Scientist: The target is the cupin type-2 domain-containing protein from Nibricoccus aquaticus: MIMNTAANPPNDTKWRMSKNVLNAGELNGSLTLIGPGSELEPETSSVERVIYVAQGVITAAFSAANHILQTDDTLVVPAGRSLEIRNSGNAPAKVLVMSLPSRRRAETPLVVLN

The starting binder is: MSELEEAAERILEIAERLGGGKLFKDPEEIAREMARKEYPDDEEEQEEFKEILAKFFKKVVRLYKKAEEQ

Computed backbone of the complex, before any changes:
Amino acid sequence: MIMNTAANPPNDTKWRMSKNVLNAGELNGSLTLIGPGSELEPETSSVERVIYVAQGVITAAFSAANHILQTDDTLVVPAGRSLEIRNSGNAPAKVLVMSLPSRRRAETPLVVLN
Amino acid sequence: MSELEEAAERILEIAERLGGGKLFKDPEEIAREMARKEYPDDEEEQEEFKEILAKFFKKVVRLYKKAEEQ
């Protein structure tokens, strides 16, 4: 008979899942789920990104600094920065990542909006 | 211009692409419309995504109003 699968420990492997959403012309978006103890690989973008934490708590890591983002926090990431998103918690995190090429002459500074 | 105002303007540029002027009048309705487009056949995922978007859009409206006070 089939073993009781409810007894299998969750989170014994790292996982992440992404779905493209909100795409319109030059605007690109994704909804990304990040398993406990998991991270996204560091990524550098030629465009600015906006990160919205929909669920959970994440660490946004840069070469010079780390920022802890709670649910409902928003982070603006300047173009050209290497960004790694980590979930050090015990529950899945959900983040909405959005990018749009800037029409501004000056680059938006890195800012956390609580 | 403060760093907060610059960040709010960037987020507003993104929000304009998503909802335009309607975002400020009815962020909940815009979130609902977009969630229907992304998950037309899955009511549970549609409702979950709508809740995420509505919270984000309402935060955008709040940030815009805060920036205007300066």
């Amino acid at each position: 008979m089939i073993m009781n699968t409810a007894a299998n420990p969750p989170n014994d492997t790292k996982w992440r899942m992404s779905k493209n959403v909100l795409n319109a012309g030059e605007l690109n978006g994704s909804l990304t789920l990040i398993g406990p103890g998991s991270e996204l690989e560091p990524e550098t973008s030629s465009v600015e990104r906006v990160i919205y934490v929909a669920q959970g708590v994440i660490t946004a890591a840069f070469s010079a600094a780390n920022h802890i983002l709670q649910t409902d926090d928003t982070l603006v990431v300047p173009a050209g920065r290497s960004l790694e998103i980590r979930n050090s918690g015990n529950a899945p995190a959900k983040v909405l990542v959005m990018s749009l090429p800037s029409r501004r002459r000056a680059e938006t500074p890195l800012v956390v909006l609580n | 211009m403060s760093e907060l105002e610059e960040a709010a303007e960037r987020i507003l540029e993104i929000a304009e692409r998503l909802g335009g002027g309607k975002l400020f009048k009815d962020p909940e309705e815009i979130a609902r419309e977009m969630a229907r487009k992304e998950y037309p056949d899955d009511e549970e995922e549609q409702e979950e995504f709508k809740e995420i978007l509505a919270k984000f859009f309402k935060k955008v409206v709040r940030l815009y109003k805060k920036a205007e006070e300066q």

Colleague: All structures and effects on binding here are computed predictions, not measurements.

Scientist: What happens with A7L and E38L, in the binder's first and third helices?

Colleague: The pair is predicted to impair binding severely, and no reliable pose emerges. In the parent, meaning the best design so far, A7 nestles against target V111 and L113, while E38 hydrogen-bonds to target L22's backbone. Leucine might crowd the first site and cannot make that bond at the second.

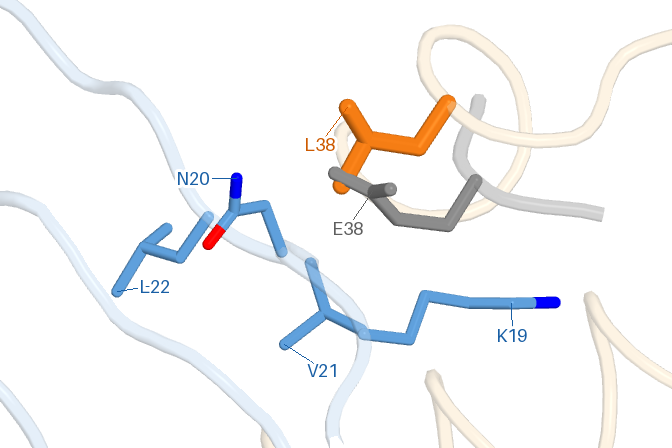
E38L beside target K19, N20, V21 and L22, with the old side chain gray, the new one orange and target residues blue. Here and below, any dashes link polar atoms that lie close in one sampled model; some don't hold up in repeat predictions, and the text doesn't count them.

Scientist: How about R17K in helix 1 with F56V in helix 4?

Colleague: By the model, this design is far less likely to bind, and its placement is uncertain. Lysine keeps the charge that R17 pairs with target E26, but valine may be too small to cover target Y52, L96 and M98 as F56 does.

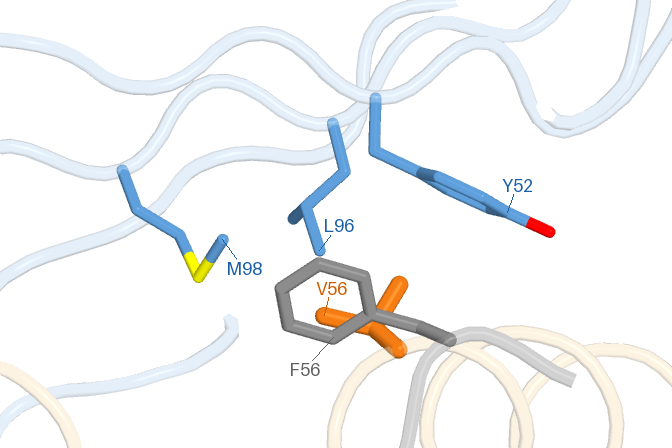
F56V near target Y52, L96 and M98.

Scientist: And F56V with L4F and E48Y?

Colleague: It underperforms badly in silico, with no dependable pose. Besides removing the ring at 56, it gives up the charge pairing binder E48 with target K94. L4 only grazes target L113. The shared F56V is a suspect, though never tested alone.

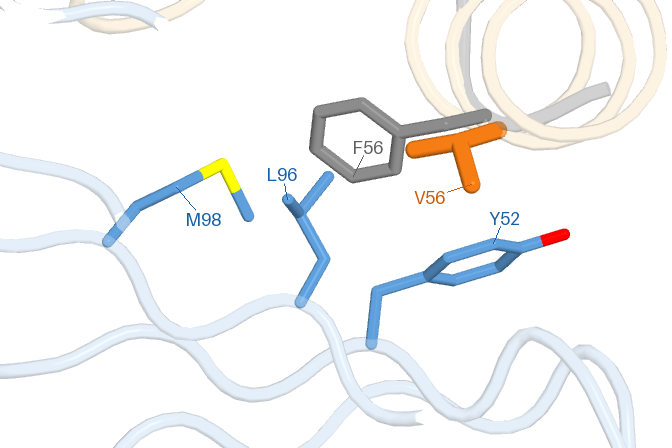
F56V laid onto the parent's pose, near target Y52, L96 and M98.

Scientist: What do R10H, R17K and E38A do?

Colleague: They are predicted to impair binding. In helix 1, H10 replaces arginine's salt bridge to target E48 with a hydrogen bond, while K17 still pairs with target E26. A38 touches target V21 but loses the backbone bond to L22. Either polar loss could matter.

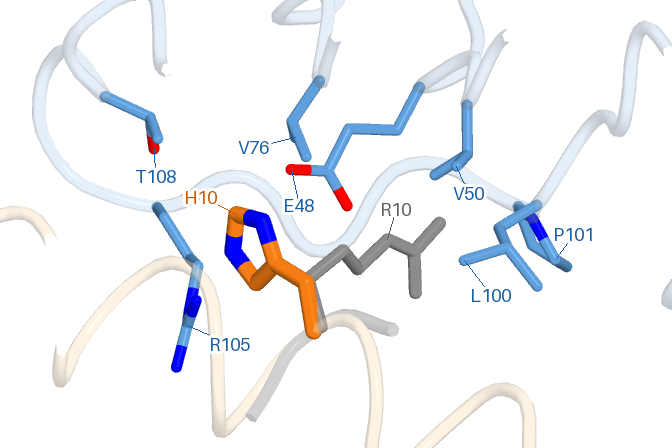
R10H among target E48, V76, L100 and T108.

Scientist: Suppose the mutations are E38V and F56Y?

Colleague: The model makes binding much less likely and cannot settle on a pose. Valine lacks E38's hydrogen-bonding group, and tyrosine may push a hydroxyl into the greasy patch around target L96 and M98.

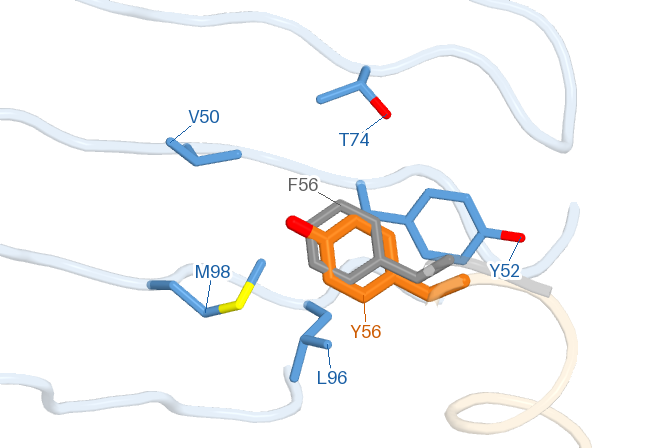
F56Y near target Y52, L96 and M98.

Scientist: What about R10E and I14V in helix 1, plus Y39F in a loop?

Colleague: That design underperforms in silico. The binder shifts, and E10 pairs with target R105 but lies near the like-charged target E48. Of I14's contacts with target V50, M98 and L100, the shorter valine keeps only V50. F39 leaves target K19, and binder A7 loses target V111 and L113.

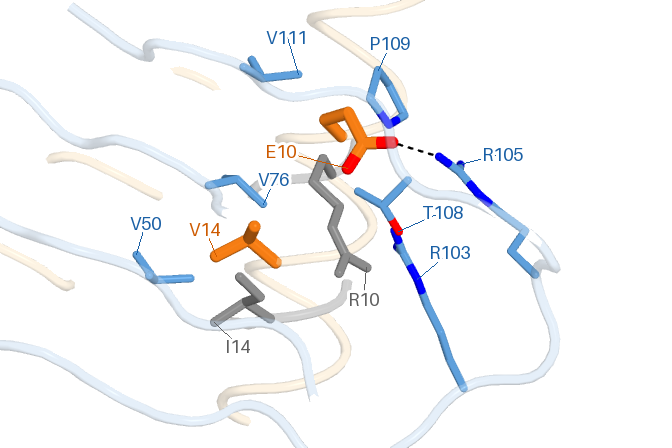
R10E and I14V near target V50, R105 and V111, with the old binder laid onto the new pose.

Scientist: How does A7I fare with L53Q, in helix 4?

Colleague: Predicted binding is greatly impaired, leaving no trustworthy pose. Branched isoleucine may not fit where alanine meets target V111 and L113, and glutamine puts a polar group where L53 rests on target L22.

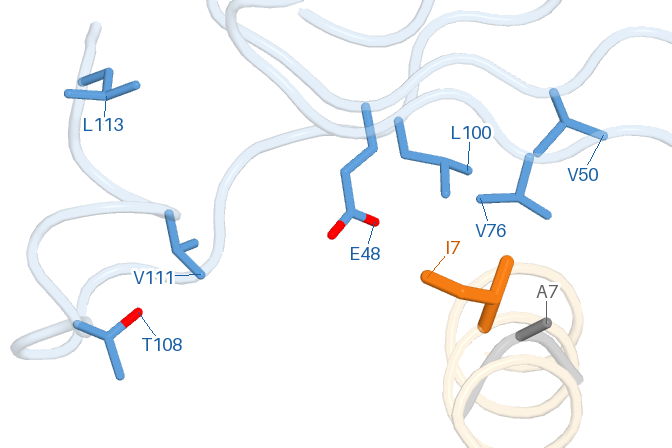
A7I near target V50, V111 and L113.

Scientist: What comes of R10E with I14L?

Colleague: This design is far less likely to bind, by the model, and has no convincing pose. It removes R10's salt bridge to target E48 and changes the branching of the side chain against target V50, M98 and L100. Without a pose, the cause stays open.

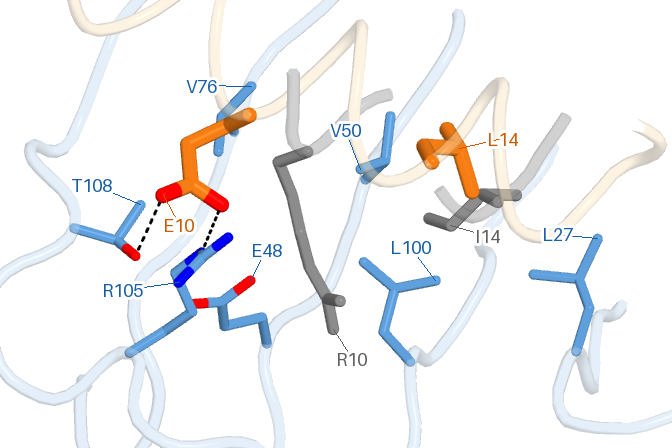
R10E and I14L near target E48, V50 and L100.

Scientist: And aromatic rings at 10 and 38, R10Y and E38F?

Colleague: They underperform the parent in silico. Y10 lies against target V50 and hydrogen-bonds to the backbone of target E48 and L100. However, F38 touches target L22 without glutamate's hydrogen bond, and binder M34 and Y39 lose their contacts nearby. Those losses may outweigh tyrosine's gains.

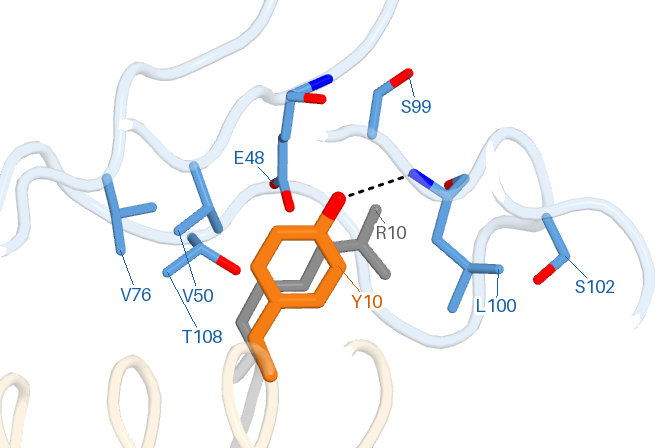
R10Y among target E48, V50 and L100.

Scientist: What if F56Y comes with E38S?

Colleague: Binding is predicted to be severely impaired, with the pose unresolved. Serine is polar but may be too short to reach target L22's backbone. The hydroxyl at 56 is again suspect, but both F56Y designs also replace E38.

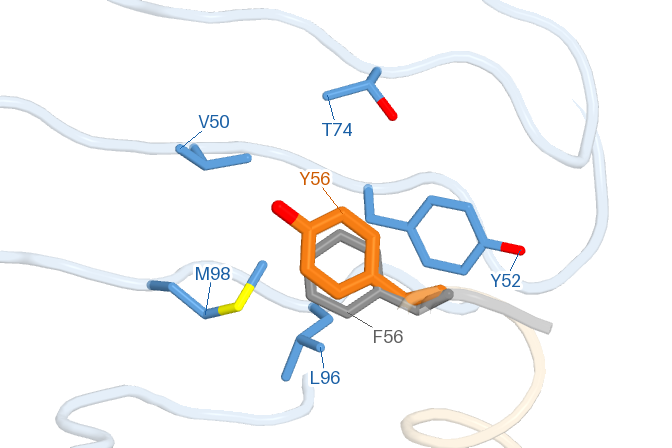
F56Y beside target V50, Y52, L96 and M98.

Scientist: How do the conservative mutations I14V, R17K and Y39F combine?

Colleague: By the model, the design is less likely to bind. The pose shifts: V14 moves to target L27, K17 loses the salt bridge to target E26, and F39 leaves target K19. The previous design with I14V and Y39F also shifts, so these small changes may affect how the binder seats.

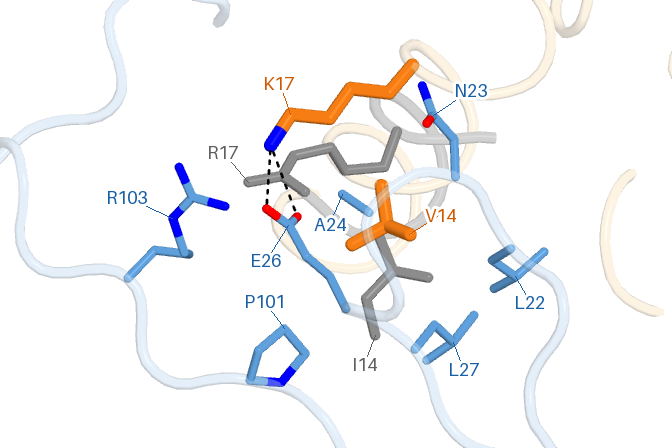
I14V and R17K near target N23, E26 and L27.

Scientist: What about R17D, F56Q and K59N?

Colleague: In silico they underperform by a wide margin, and no pose is credible. Aspartate could repel target E26, and glutamine removes the ring from the hydrophobic patch. In helix 4, asparagine may fall short of K59's backbone partners, target D72 and N114.

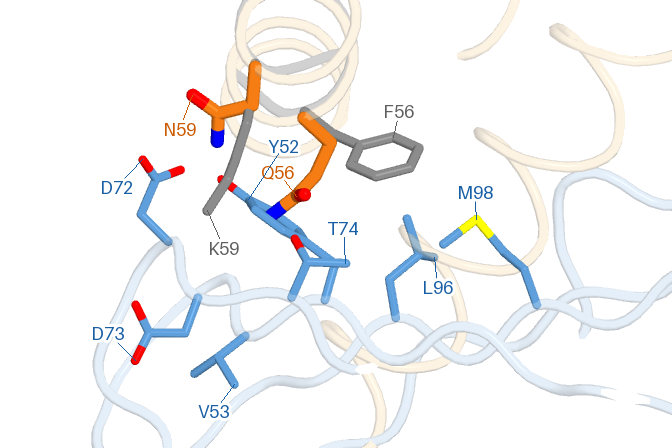
K59N and F56Q laid onto the parent's pose, near target Y52, D72, L96 and M98.

Scientist: And R10Y with F49L and K55R, both in helix 4?

Colleague: These are predicted to improve binding, and the design becomes the parent. Y10 again bonds to the backbone of target E48 and L100, this time with binder E38 intact. R55 hydrogen-bonds to target A54's backbone, where lysine only brushed target Y52. L49 keeps target V21 but gives up L22 and L31. No single mutation can take the credit.

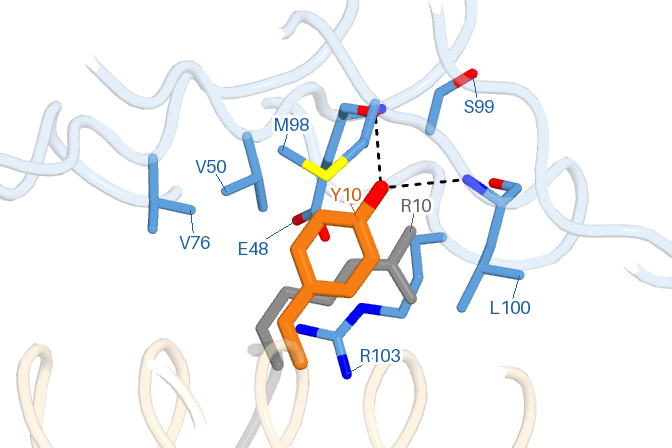
R10Y among target E48, V50, L100 and R103.

Scientist: What do R36E, in helix 3, and Y39F do?

Colleague: They make binding less likely, by the model. Position 36 has no lasting target contact either way, and F39 still touches target K19, so local contacts don't explain it. Farther off, binder A7 loses target L113 and binder R17 loses target L27.

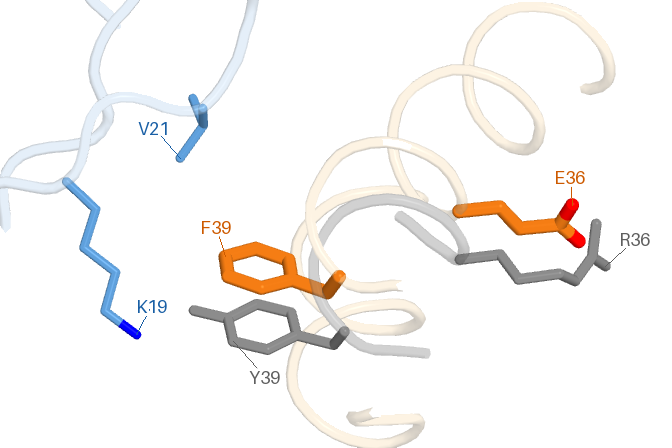
Y39F and R36E, with target K19 and V21.

Scientist: How about Y10E with Y64K, in helix 4?

Colleague: The pair underperforms in silico. E10 keeps contact with target L100 but loses tyrosine's backbone bonds and sits near the like-charged target E48. Neither residue at 64 engages the target steadily, although lysine could affect the binder's own packing.

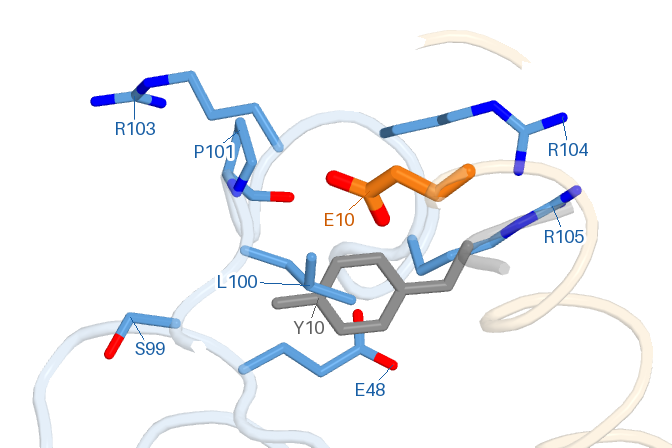
Y10E near target E48, L100 and R104.

Scientist: What happens with L49F, I52Y and K59Y along helix 4?

Colleague: A large impairment of binding is predicted, without a reliable pose. Tyrosine may be too bulky where I52 meets target L31 and A54, and at 59 it cannot keep lysine's salt bridge to target D72. F49 merely restores the starting residue.

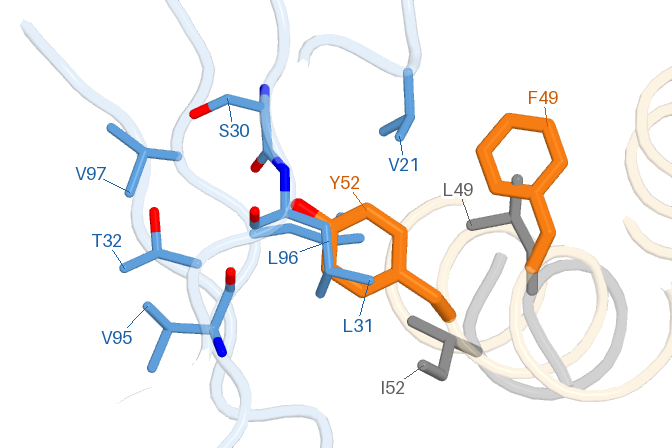
I52Y and L49F laid onto the parent's pose, near target V21, L31 and L96.

Scientist: And Y10E with I14L?

Colleague: This design outperforms the parent in silico and replaces it. E10 remains near target E48 but now touches target V76 and hydrogen-bonds to T108. L14 contacts target L27 and V50, just as isoleucine does in the parent. The same E10 and L14 fare very poorly without F49L and K55R, so their effect appears to depend on helix 4.

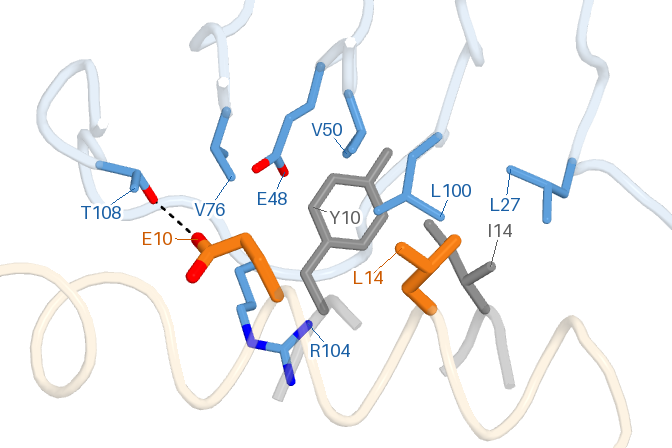
Y10E and I14L near target L27, V50, V76 and T108.

Scientist: What about shorter side chains, E10D and R17N?

Colleague: By the model, this design is more likely to bind, so both mutations carry forward. D10 forms a salt bridge with target R104, though still near target E48. N17 trades the salt bridge with target E26 for a bond to its backbone and removes a positive charge near target R103. Better charge matching may explain the gain.

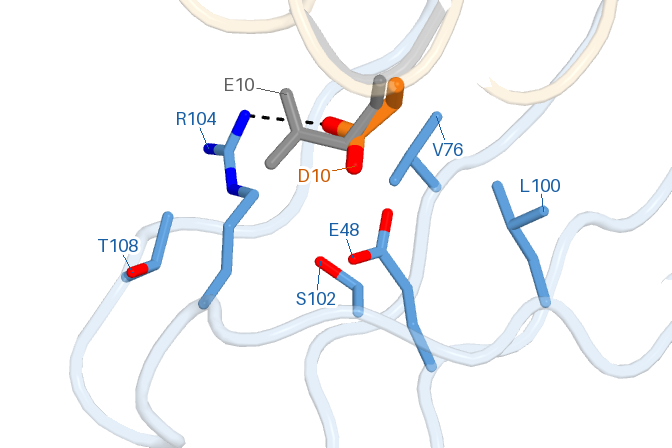
E10D near target E48, V76 and R104.

Scientist: How do E3A, early in helix 1, and D10Y fare?

Colleague: Predicted binding is essentially unchanged, and the parent stays. A3 only skims target V111, which E3 rests against. Y10 gives up the R104 salt bridge but lies against target E48, V76, L100 and R105, so packing may offset the lost pairing.

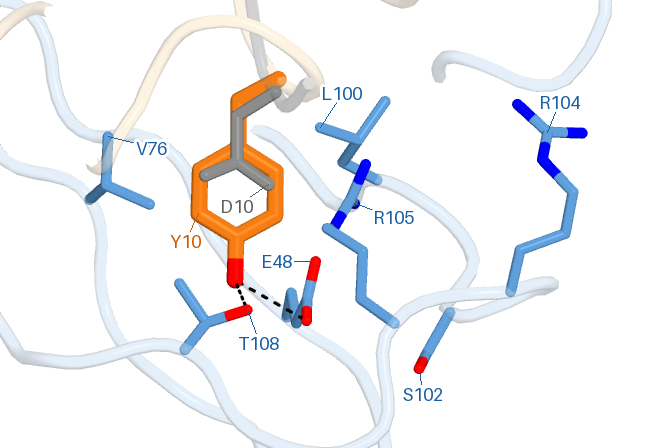
D10Y among target E48, V76, L100 and R105.

Scientist: Which design is best overall?

Colleague: The one carrying R10D, I14L, R17N, F49L and K55R, which far outperforms the start in silico and has a confidently modelled interface: MSELEEAAEDILELAENLGGGKLFKDPEEIAREMARKEYPDDEEEQEELKEILARFFKKVVRLYKKAEEQ

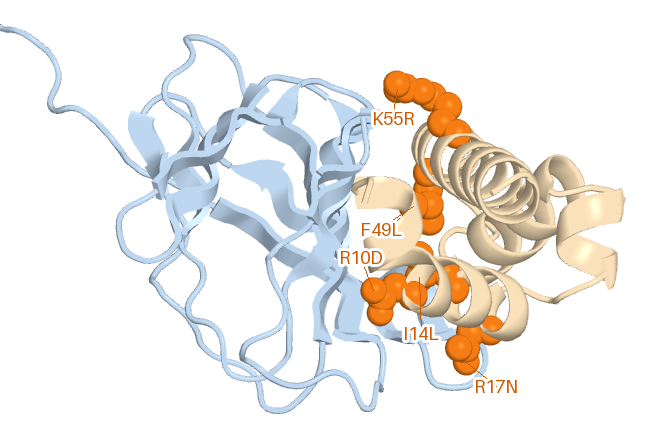
The final complex, with the target pale blue, the binder pale orange and side chains that differ from the start as orange spheres.

Scientist: So what does this target want from a binder?

Colleague: The predictions favor a hydrophobic face from helices 1 and 4. Binder F56 covers target Y52, L96 and M98, with I52 and L53 alongside. L14 and L18 meet target L27, and small A7, I11 and L63 meet target L113.

Around that face, they favor well-placed polar groups: binder E38 near target K19, binder E48 by target K94, R55, K59 and R62 around target D72, and N17 at target E26's backbone. Position 10 accepts aspartate or tyrosine, depending on the rest of the design.

They disfavor designs that enlarge A7 or I52, shorten position 14 to valine, make L53 polar, or replace E38, Y39, F56 or K59. These mutations all come in combinations, so each individual preference remains an inference.